# A nanobody against a Lactobacillaceae PTS EIIA protein

The target, the EIIA component of an N-acetylglucosamine/galactosamine phosphotransferase system (PTS), or possibly one domain of it: MQIIVTGHGQFGTGIESTVKLLAGSIKNVKYIDFTSEMNEDDLAERFASILKKDFHAVFFCDLVGGTPYKQAVLKKDKYDIAVVGGCNVGSLLEIGLQTDLTIATDVHEIAHKLIAATKVGAREFGTYQTQNTASGEDGI

The starting nanobody: QVQLQESGGGLVQAGGSLRLSCAVSGITEPPDLMYWYRQAPGKQRELVAIIDINGDPGYADSAKGRFTISRDNTKNTVYLQMDNLKPEDTAVYYCNADQRGVEYWGQGTQVTVSS

The predicted pose of the binder on its target:
């Protein structure tokens, strides 16, 4: 299976540049930009091209409901796809480095892991709660 | 309680047109995403069109150039204009709304295209 990181402008290649800096590369991850020089059909063709090589994919999109997200959803009838919005580089690094995507078989399991890691990684300084506390008042 | 109500289905001759409507009630703000699906007898349900909250559409290959999705956020209503209808467009058409990750489905409206 593969993860396809995609978004508006240089979101895809921007995330790739951060991954290269911090980790070098992540196996079976692709980075696709939706730039001002493209229309939705150009993007759809790029998605079709990479999906023909691996039928199983998780789309990790910049925004829910944007053009990259919608074009990915339109591919679900033909391919085995999960589509996630709200891409975060922290969750991509965590799940992408800890998971062997060459043998993974469940796109929805990977999507759920990406979402969970993204939620945990989004916090304000000093408001982080530990998972083991019910009080929620300090370091909980 | 959130409810989706489709209307505008019916019988039409090949080459004709229909306009489907789907009104969403029981919500406090417009849905993030609205969809039209269809299911022909003996086939899996397929996505036809998507529209986001800004009115920007996306179409399946089967719908491109013939179908137009639109929405009115003041009425919480999505439309599907279907032109140049073909017998293979015969299906039950379903409206779907996504509101913050919760999906809501209509009961469907029958579209029948006769030759």
């Amino acid at each position: 299976m593969q993860i396809i990181v995609t978004g508006h402008g240089q979101f895809g290649t921007g995330i790739e540049s951060t991954v290269k800096l911090l980790a070098g590369s992540i196996k079976n991850v692709k980075y696709i930009d939706f730039t001002s020089e493209m229309n939705e059909d150009d993007l759809a063709e790029r998605f079709a091209s990479i999906l023909k090589k691996d039928f199983h994919a998780v789309f990790f999109c910049d925004l829910v409901g944007g053009t990259p997200y919608k074009q990915a959803v339109l591919k679900k009838d033909k391919y085995d796809i999960a589509v996630v919005g709200g891409c975060n580089v922290g969750s991509l690094l965590e799940i992408g480095l800890q998971t062997d995507l060459t043998i993974a078989t469940d796109v929805h399991e990977i999507a759920h892991k990406l979402i969970a890691a993204t939620k945990v990684g989004a916090r304000e300084f000093g408001t982080y709660q530990t998972q083991n506390t019910a009080s929620g008042e300090d370091g909980i | 309680q959130v409810q989706l109500q489709e209307s505008g289905g019916g019988l039409v001759q090949a080459g004709g047109s229909l306009r489907l409507s789907c009104a969403v009630s029981g919500i406090t703000e417009p849905p993030d995403l609205m969809y039209w699906y269809r299911q022909a007898p003996g086939k899996q349900r397929e996505l036809v069109a998507i529209i986001d909250i800004n009115g920007d559409p996306g179409y399946a290959d089967s719908a491109k150039g013939r179908f137009t999705i639109s929405r009115d956020n003041t009425k919480n209503t999505v439309y599907l204009q279907m032109d140049n209808l073909k017998p293979e467009d015969t299906a039950v058409y379903y409206c779907n709304a996504d509101q913050r990750g919760v999906e809501y489905w209509g009961q469907g409206t029958q579209v029948t295209v006769s030759s």

Residues are numbered sequentially along each chain, without an antibody numbering scheme. The target's site includes loop residues Val64 and Gly65 and helical residues Glu40, Asp41, Tyr69, Lys70, Gln71, Val73, Leu74 and Asp77. The nanobody meets it with CDR1, CDR2 and part of its framework.

All structures here, and all verdicts on whether binding rises, falls or holds, come from computation rather than measurement. Each round makes replacements in the nanobody and compares the result with the baseline, the best design so far.

## CDR2 and neighboring CDR1

What does p.Asp52Asn do in CDR2? It is predicted to weaken binding. The binder's Asp52 forms a salt bridge with target Lys70, which a neutral amide cannot keep. The variant has no reliable pose, so losing that charge pair in this setting is only a plausible cause.

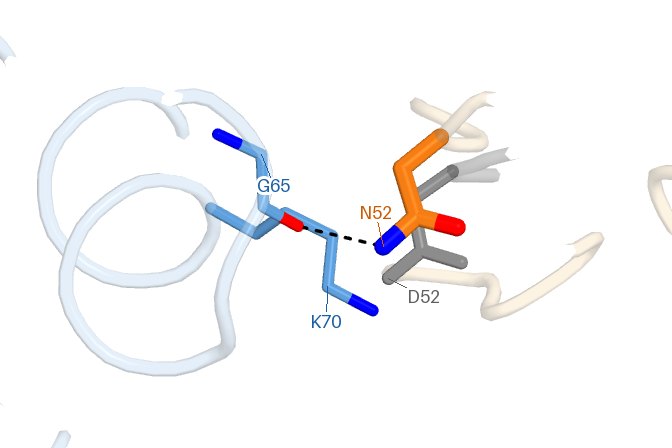
The p.Asp52Asn replacement near target Gly65 and Lys70, with the old side chain gray, the new one orange and target residues blue. In every panel, a dashed line is a polar contact in that particular model; a bond that most other predictions lack is treated as absent in the text.

How does p.Tyr59Arg fare, further along CDR2? It ranks worse. The binder's Tyr59 only grazes target Leu74. A charged arginine may suit that nonpolar neighbor less well, though its placement is uncertain.

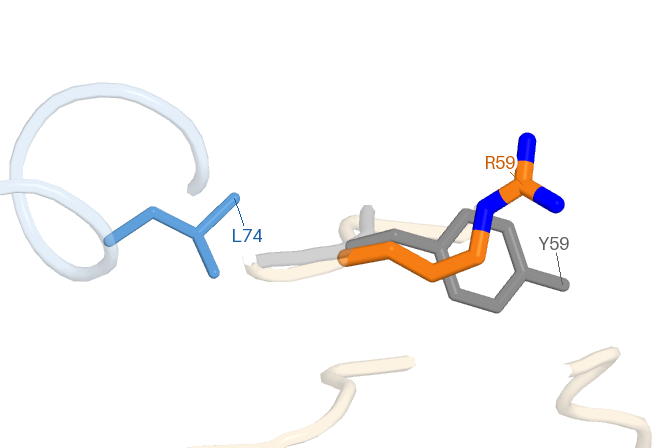
The p.Tyr59Arg variant laid onto the baseline pose, with target Leu74.

What follows from p.Leu33His/p.Tyr59Glu? Predicted affinity is lower. The binder's Leu33, in CDR1, rests against target Gly65 and Tyr69, and both replacements put more polar groups beside largely nonpolar surface. No dependable complex emerges, and either could be responsible.

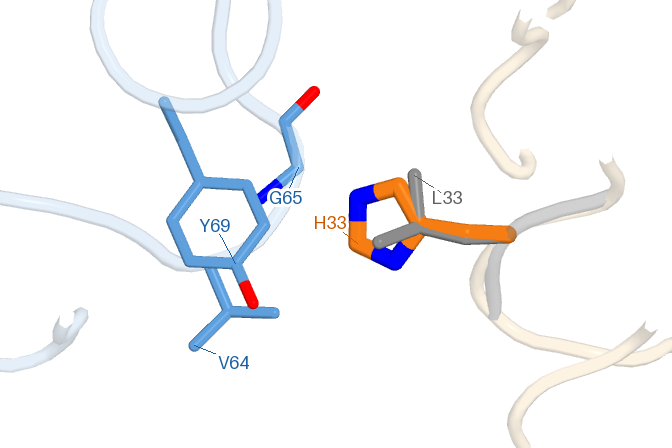
The p.Leu33His replacement laid onto the baseline pose, with target Val64, Gly65 and Tyr69.

What happens with p.Asp56Glu in CDR2? The variant is predicted to bind more weakly. The binder's Asp56 makes a backbone hydrogen bond with target Lys70. Glutamate keeps the charge but adds a methylene, so length may matter, although the pose is too uncertain to tell.

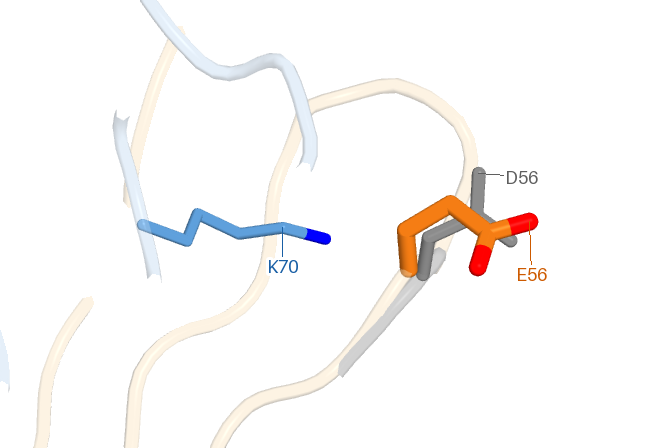
The p.Asp56Glu variant laid onto the baseline pose, with target Lys70.

And p.Asp56Asn at the same position? Predicted binding is weaker. Asparagine keeps roughly the size of aspartate without its charge, yet the backbone bond to target Lys70 can no longer be placed with confidence. Neutralizing this position is evidently not enough.

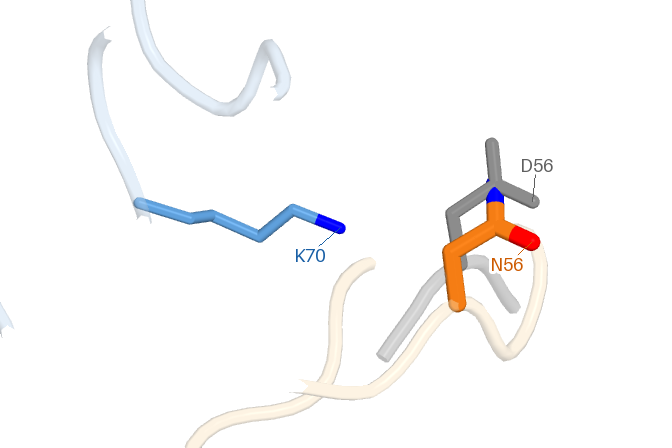
The p.Asp56Asn replacement with target Lys70.

How does p.Leu33Glu/p.Gly58Phe compare? It ranks worse. A charge replaces the leucine lying against target Gly65 and Tyr69, while a bulky ring replaces the CDR2 glycine that skims target Leu74. Burying a charge and crowding the helix are both possible costs, but no trustworthy pose separates them.

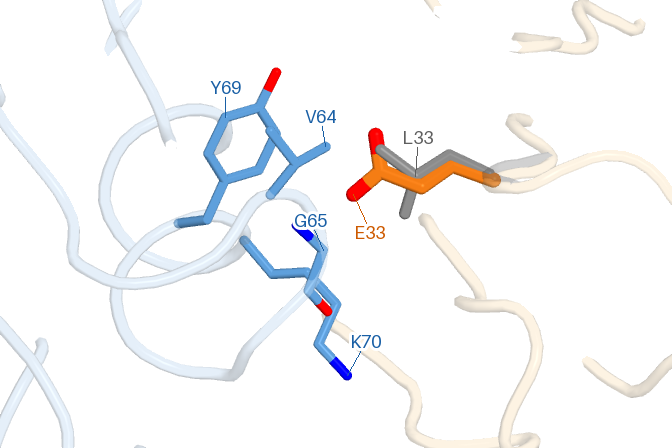
The p.Leu33Glu replacement laid onto the baseline pose, with target Val64, Gly65, Tyr69 and Lys70.

What is the effect of p.Tyr59Gln? Predicted affinity drops, and the docking is unresolved. Neutral glutamine loses, as arginine does, so the aromatic ring itself may matter. Its faint contact with target Leu74 hardly explains why.

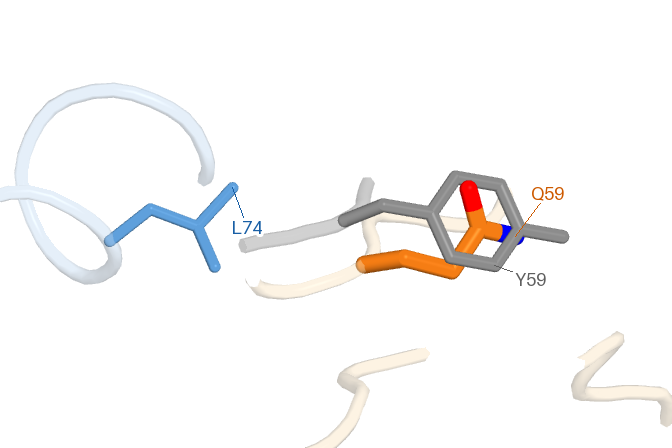
The p.Tyr59Gln replacement with target Leu74.

Where does p.Tyr35Asn, at the end of CDR1, leave the design? It is predicted to bind more weakly, with no settled pose. The binder's Tyr35 only brushes target Val73, too little to account for the loss. The starting design remains the baseline.

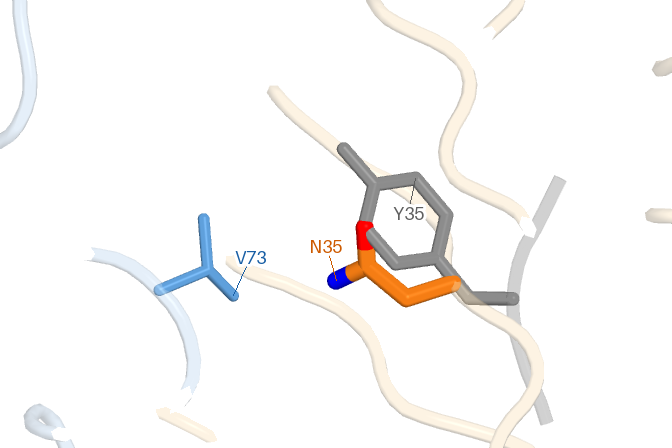
The p.Tyr35Asn replacement with target Val73.

## Around target Gly65 and Lys70

What comes of p.Asp52Asn/p.Asp56Ser? The pair is predicted to strengthen binding and becomes the baseline. The binder's Asn52 gives up the salt bridge to target Lys70, but lies against target Gly65 and hydrogen-bonds to its backbone. Ser56 keeps the backbone bond to Lys70 and adds another hydrogen bond to it, and the binder's Pro57 gains a backbone bond to that lysine too.

Since p.Asp52Asn alone ranks worse, serine makes the difference in this background, perhaps because its small hydroxyl side chain lets the loop settle around the lysine. Whether serine would help without Asn52 is untested.

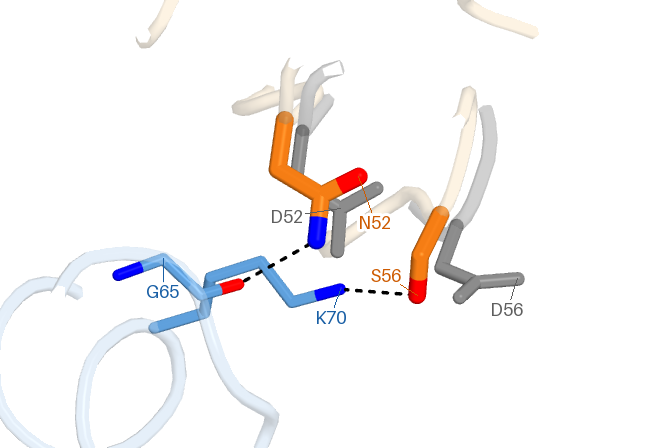
The p.Asp52Asn/p.Asp56Ser replacements with target Gly65 and Lys70.

How does p.Leu33His/p.Ile50Gln fare against this baseline? It ranks far worse. The binder's Ile50, in CDR2, nestles against target Lys70, Val73 and Leu74, while Leu33 covers Gly65 and Tyr69. Making both more polar probably undermines the hydrophobic packing, and no credible pose remains to apportion the loss.

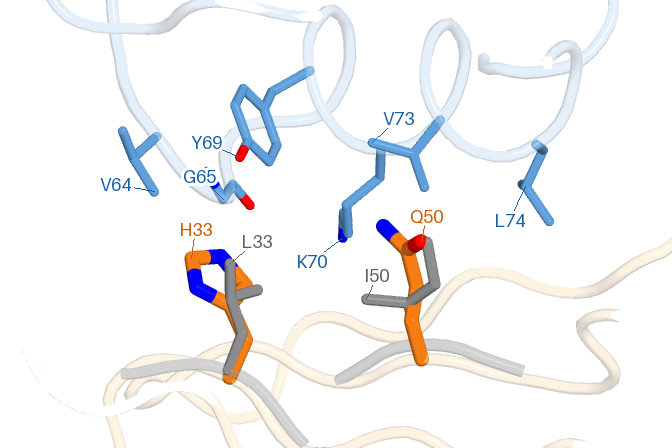
The p.Leu33His/p.Ile50Gln variant laid onto the baseline pose, with target residues including Gly65, Tyr69, Lys70, Val73 and Leu74.

What does p.Ser56Glu change? Predicted affinity is lower. Glutamate retains the backbone bond to target Lys70 but loses serine's additional hydrogen bond, and no salt bridge replaces it. A close approach of like charges, binder Glu46 and target Asp77, also disappears without rescuing the design. A well-placed hydroxyl seems more useful here than a negative charge.

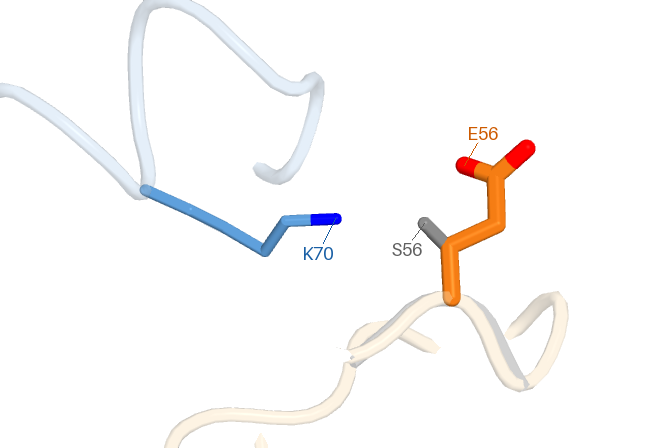
The p.Ser56Glu replacement with target Lys70.

What results from p.Leu33Phe/p.Pro57Leu? Predicted binding is much weaker, and the complex cannot be modelled reliably. Phenylalanine adds bulk beside target Gly65 and Tyr69, while losing proline may loosen the backbone that bonds to target Lys70. Either could do the damage.

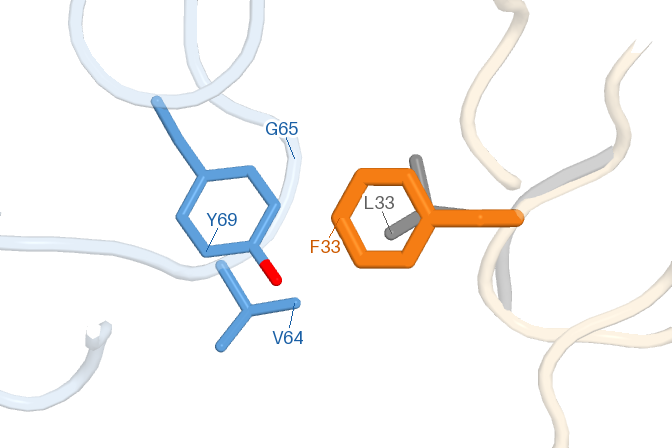
The p.Leu33Phe replacement laid onto the baseline pose, with target Val64, Gly65 and Tyr69.

How about p.Ser56Gly/p.Tyr59Thr? The variant is predicted to bind far more weakly. Glycine has no hydroxyl to offer target Lys70, and threonine removes the ring near target Leu74. Both changes echo earlier losses, but with the pose in doubt their shares are unknown.

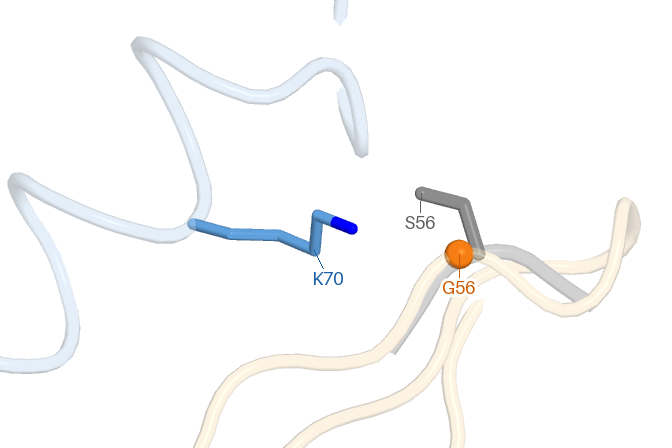
The p.Ser56Gly replacement with target Lys70.

What is the outcome of p.Leu33Met/p.Ser56Met? It ranks much worse, with no convincing placement. Methionine keeps position 33 hydrophobic beside target Gly65 and Tyr69 but changes its shape. At position 56 it is a poor substitute for serine's hydrogen bond to target Lys70. Neither effect is isolated.

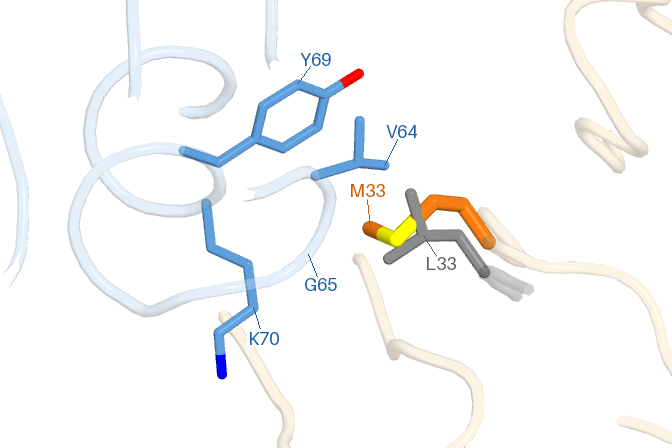
The p.Leu33Met replacement with target Val64, Gly65, Tyr69 and Lys70.

## The face of the target helix and the adjoining loop

What does p.Ile50Met/p.Gly58Asp do? Predicted affinity is far lower. A flexible chain replaces the branched isoleucine against target Lys70, Val73 and Leu74, and a carboxylate appears where glycine lightly meets Lys70 and Leu74. Poorer packing or a partly buried charge could explain this, though the binding geometry is unclear.

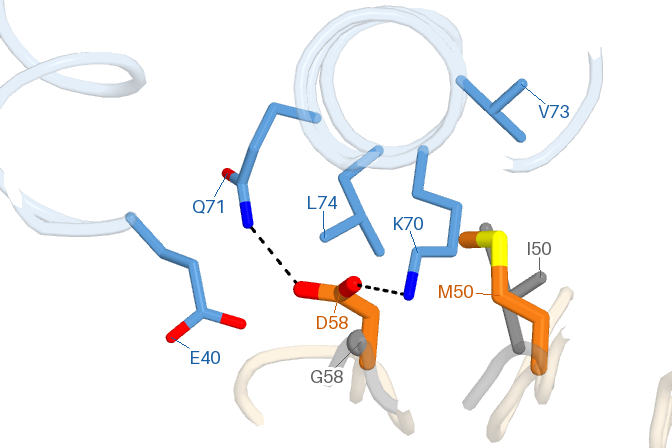
The p.Ile50Met/p.Gly58Asp replacements with target Glu40, Lys70, Gln71, Val73 and Leu74.

How does p.Leu33Tyr/p.Pro57Thr turn out? It is predicted to weaken binding greatly. Again a ring replaces the leucine beside target Gly65 and Tyr69 while the proline bonded to target Lys70 is removed. No firm pose distinguishes crowding from a slackened loop.

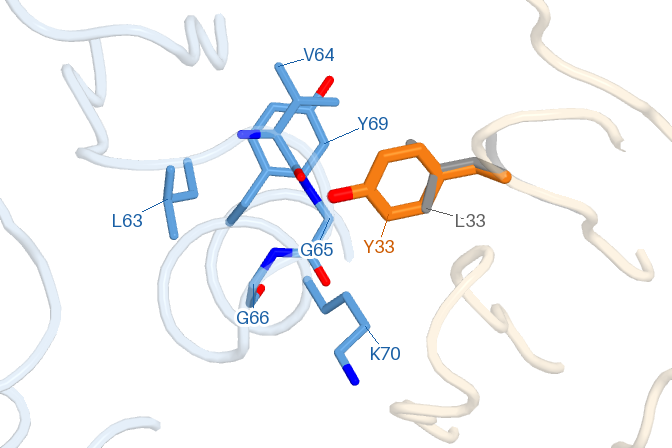
The p.Leu33Tyr replacement laid onto the baseline pose, with target residues including Val64, Gly65, Tyr69 and Lys70.

What happens with p.Ser56Asp/p.Pro57Ala? This ranks far worse and yields no secure pose. Both original residues hydrogen-bond to target Lys70. Restoring aspartate recreates the Asn52 and Asp56 combination that loses in the first round, so the missing proline need not be the whole cause.

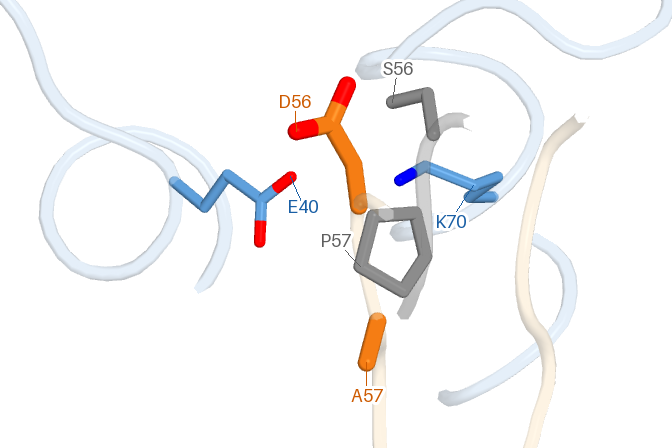
The p.Ser56Asp/p.Pro57Ala replacements with target Glu40 and Lys70.

What is the effect of p.Gly58Ala? The variant is predicted to bind far more tightly and becomes the baseline. Where glycine only skims target Lys70 and Leu74, alanine packs against Lys70. Its methyl group probably fills a small gap beside the lysine and may also steady CDR2. The larger phenylalanine and aspartate appear here only in losing pairs, which fits a tight space without proving it.

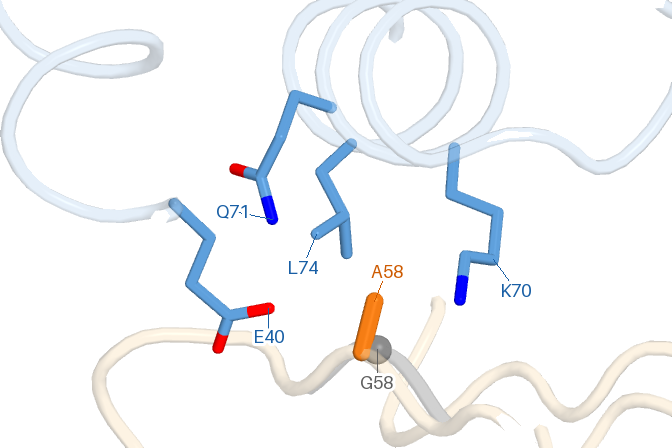
The p.Gly58Ala replacement with target Glu40, Lys70, Gln71 and Leu74.

## The whole interface

The best design carries p.Asp52Asn/p.Asp56Ser/p.Gly58Ala, ranks far better than the start and has a confidently predicted interface.

Its sequence: QVQLQESGGGLVQAGGSLRLSCAVSGITEPPDLMYWYRQAPGKQRELVAIININGSPAYADSAKGRFTISRDNTKNTVYLQMDNLKPEDTAVYYCNADQRGVEYWGQGTQVTVSS

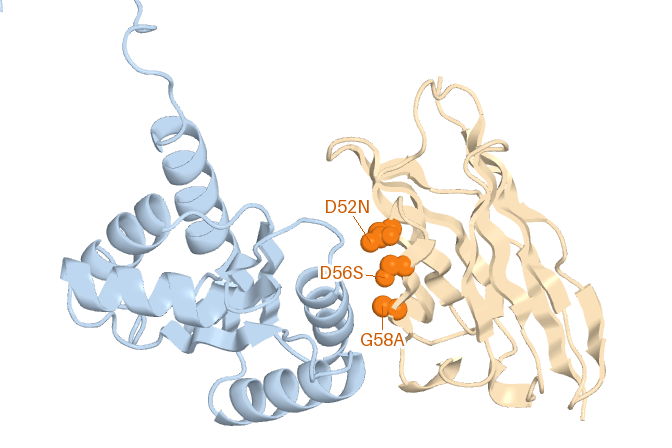
The final complex, with the target pale blue, the binder pale orange and side chains that differ from the start as orange spheres.

The predictions favor a binder that surrounds target Lys70 with compact, neutral residues: a small hydroxyl at position 56, a backbone hydrogen bond from Pro57 and a methyl group at 58. Alongside Ser56, they favor an amide at 52 that reaches the backbone of target Gly65.

Branched hydrophobic side chains carry much of the remaining modelled interface, with Leu33 on target Gly65, Ile50 on target Lys70, Val73 and Leu74, and Leu47 on that same valine and leucine. The binder's Leu47 also makes a backbone hydrogen bond with target Asp77, and its Lys64 forms a salt bridge with target Asp41, though neither framework position is varied.

The predictions argue against long or acidic side chains at 56, against neutralizing 52 on its own, and against replacing the binder's Tyr35 or Tyr59 with the polar residues tried. They also favor keeping Leu33, Ile50 and Pro57 and avoiding bulk or charge at 58, with less certainty, because that evidence comes from paired replacements.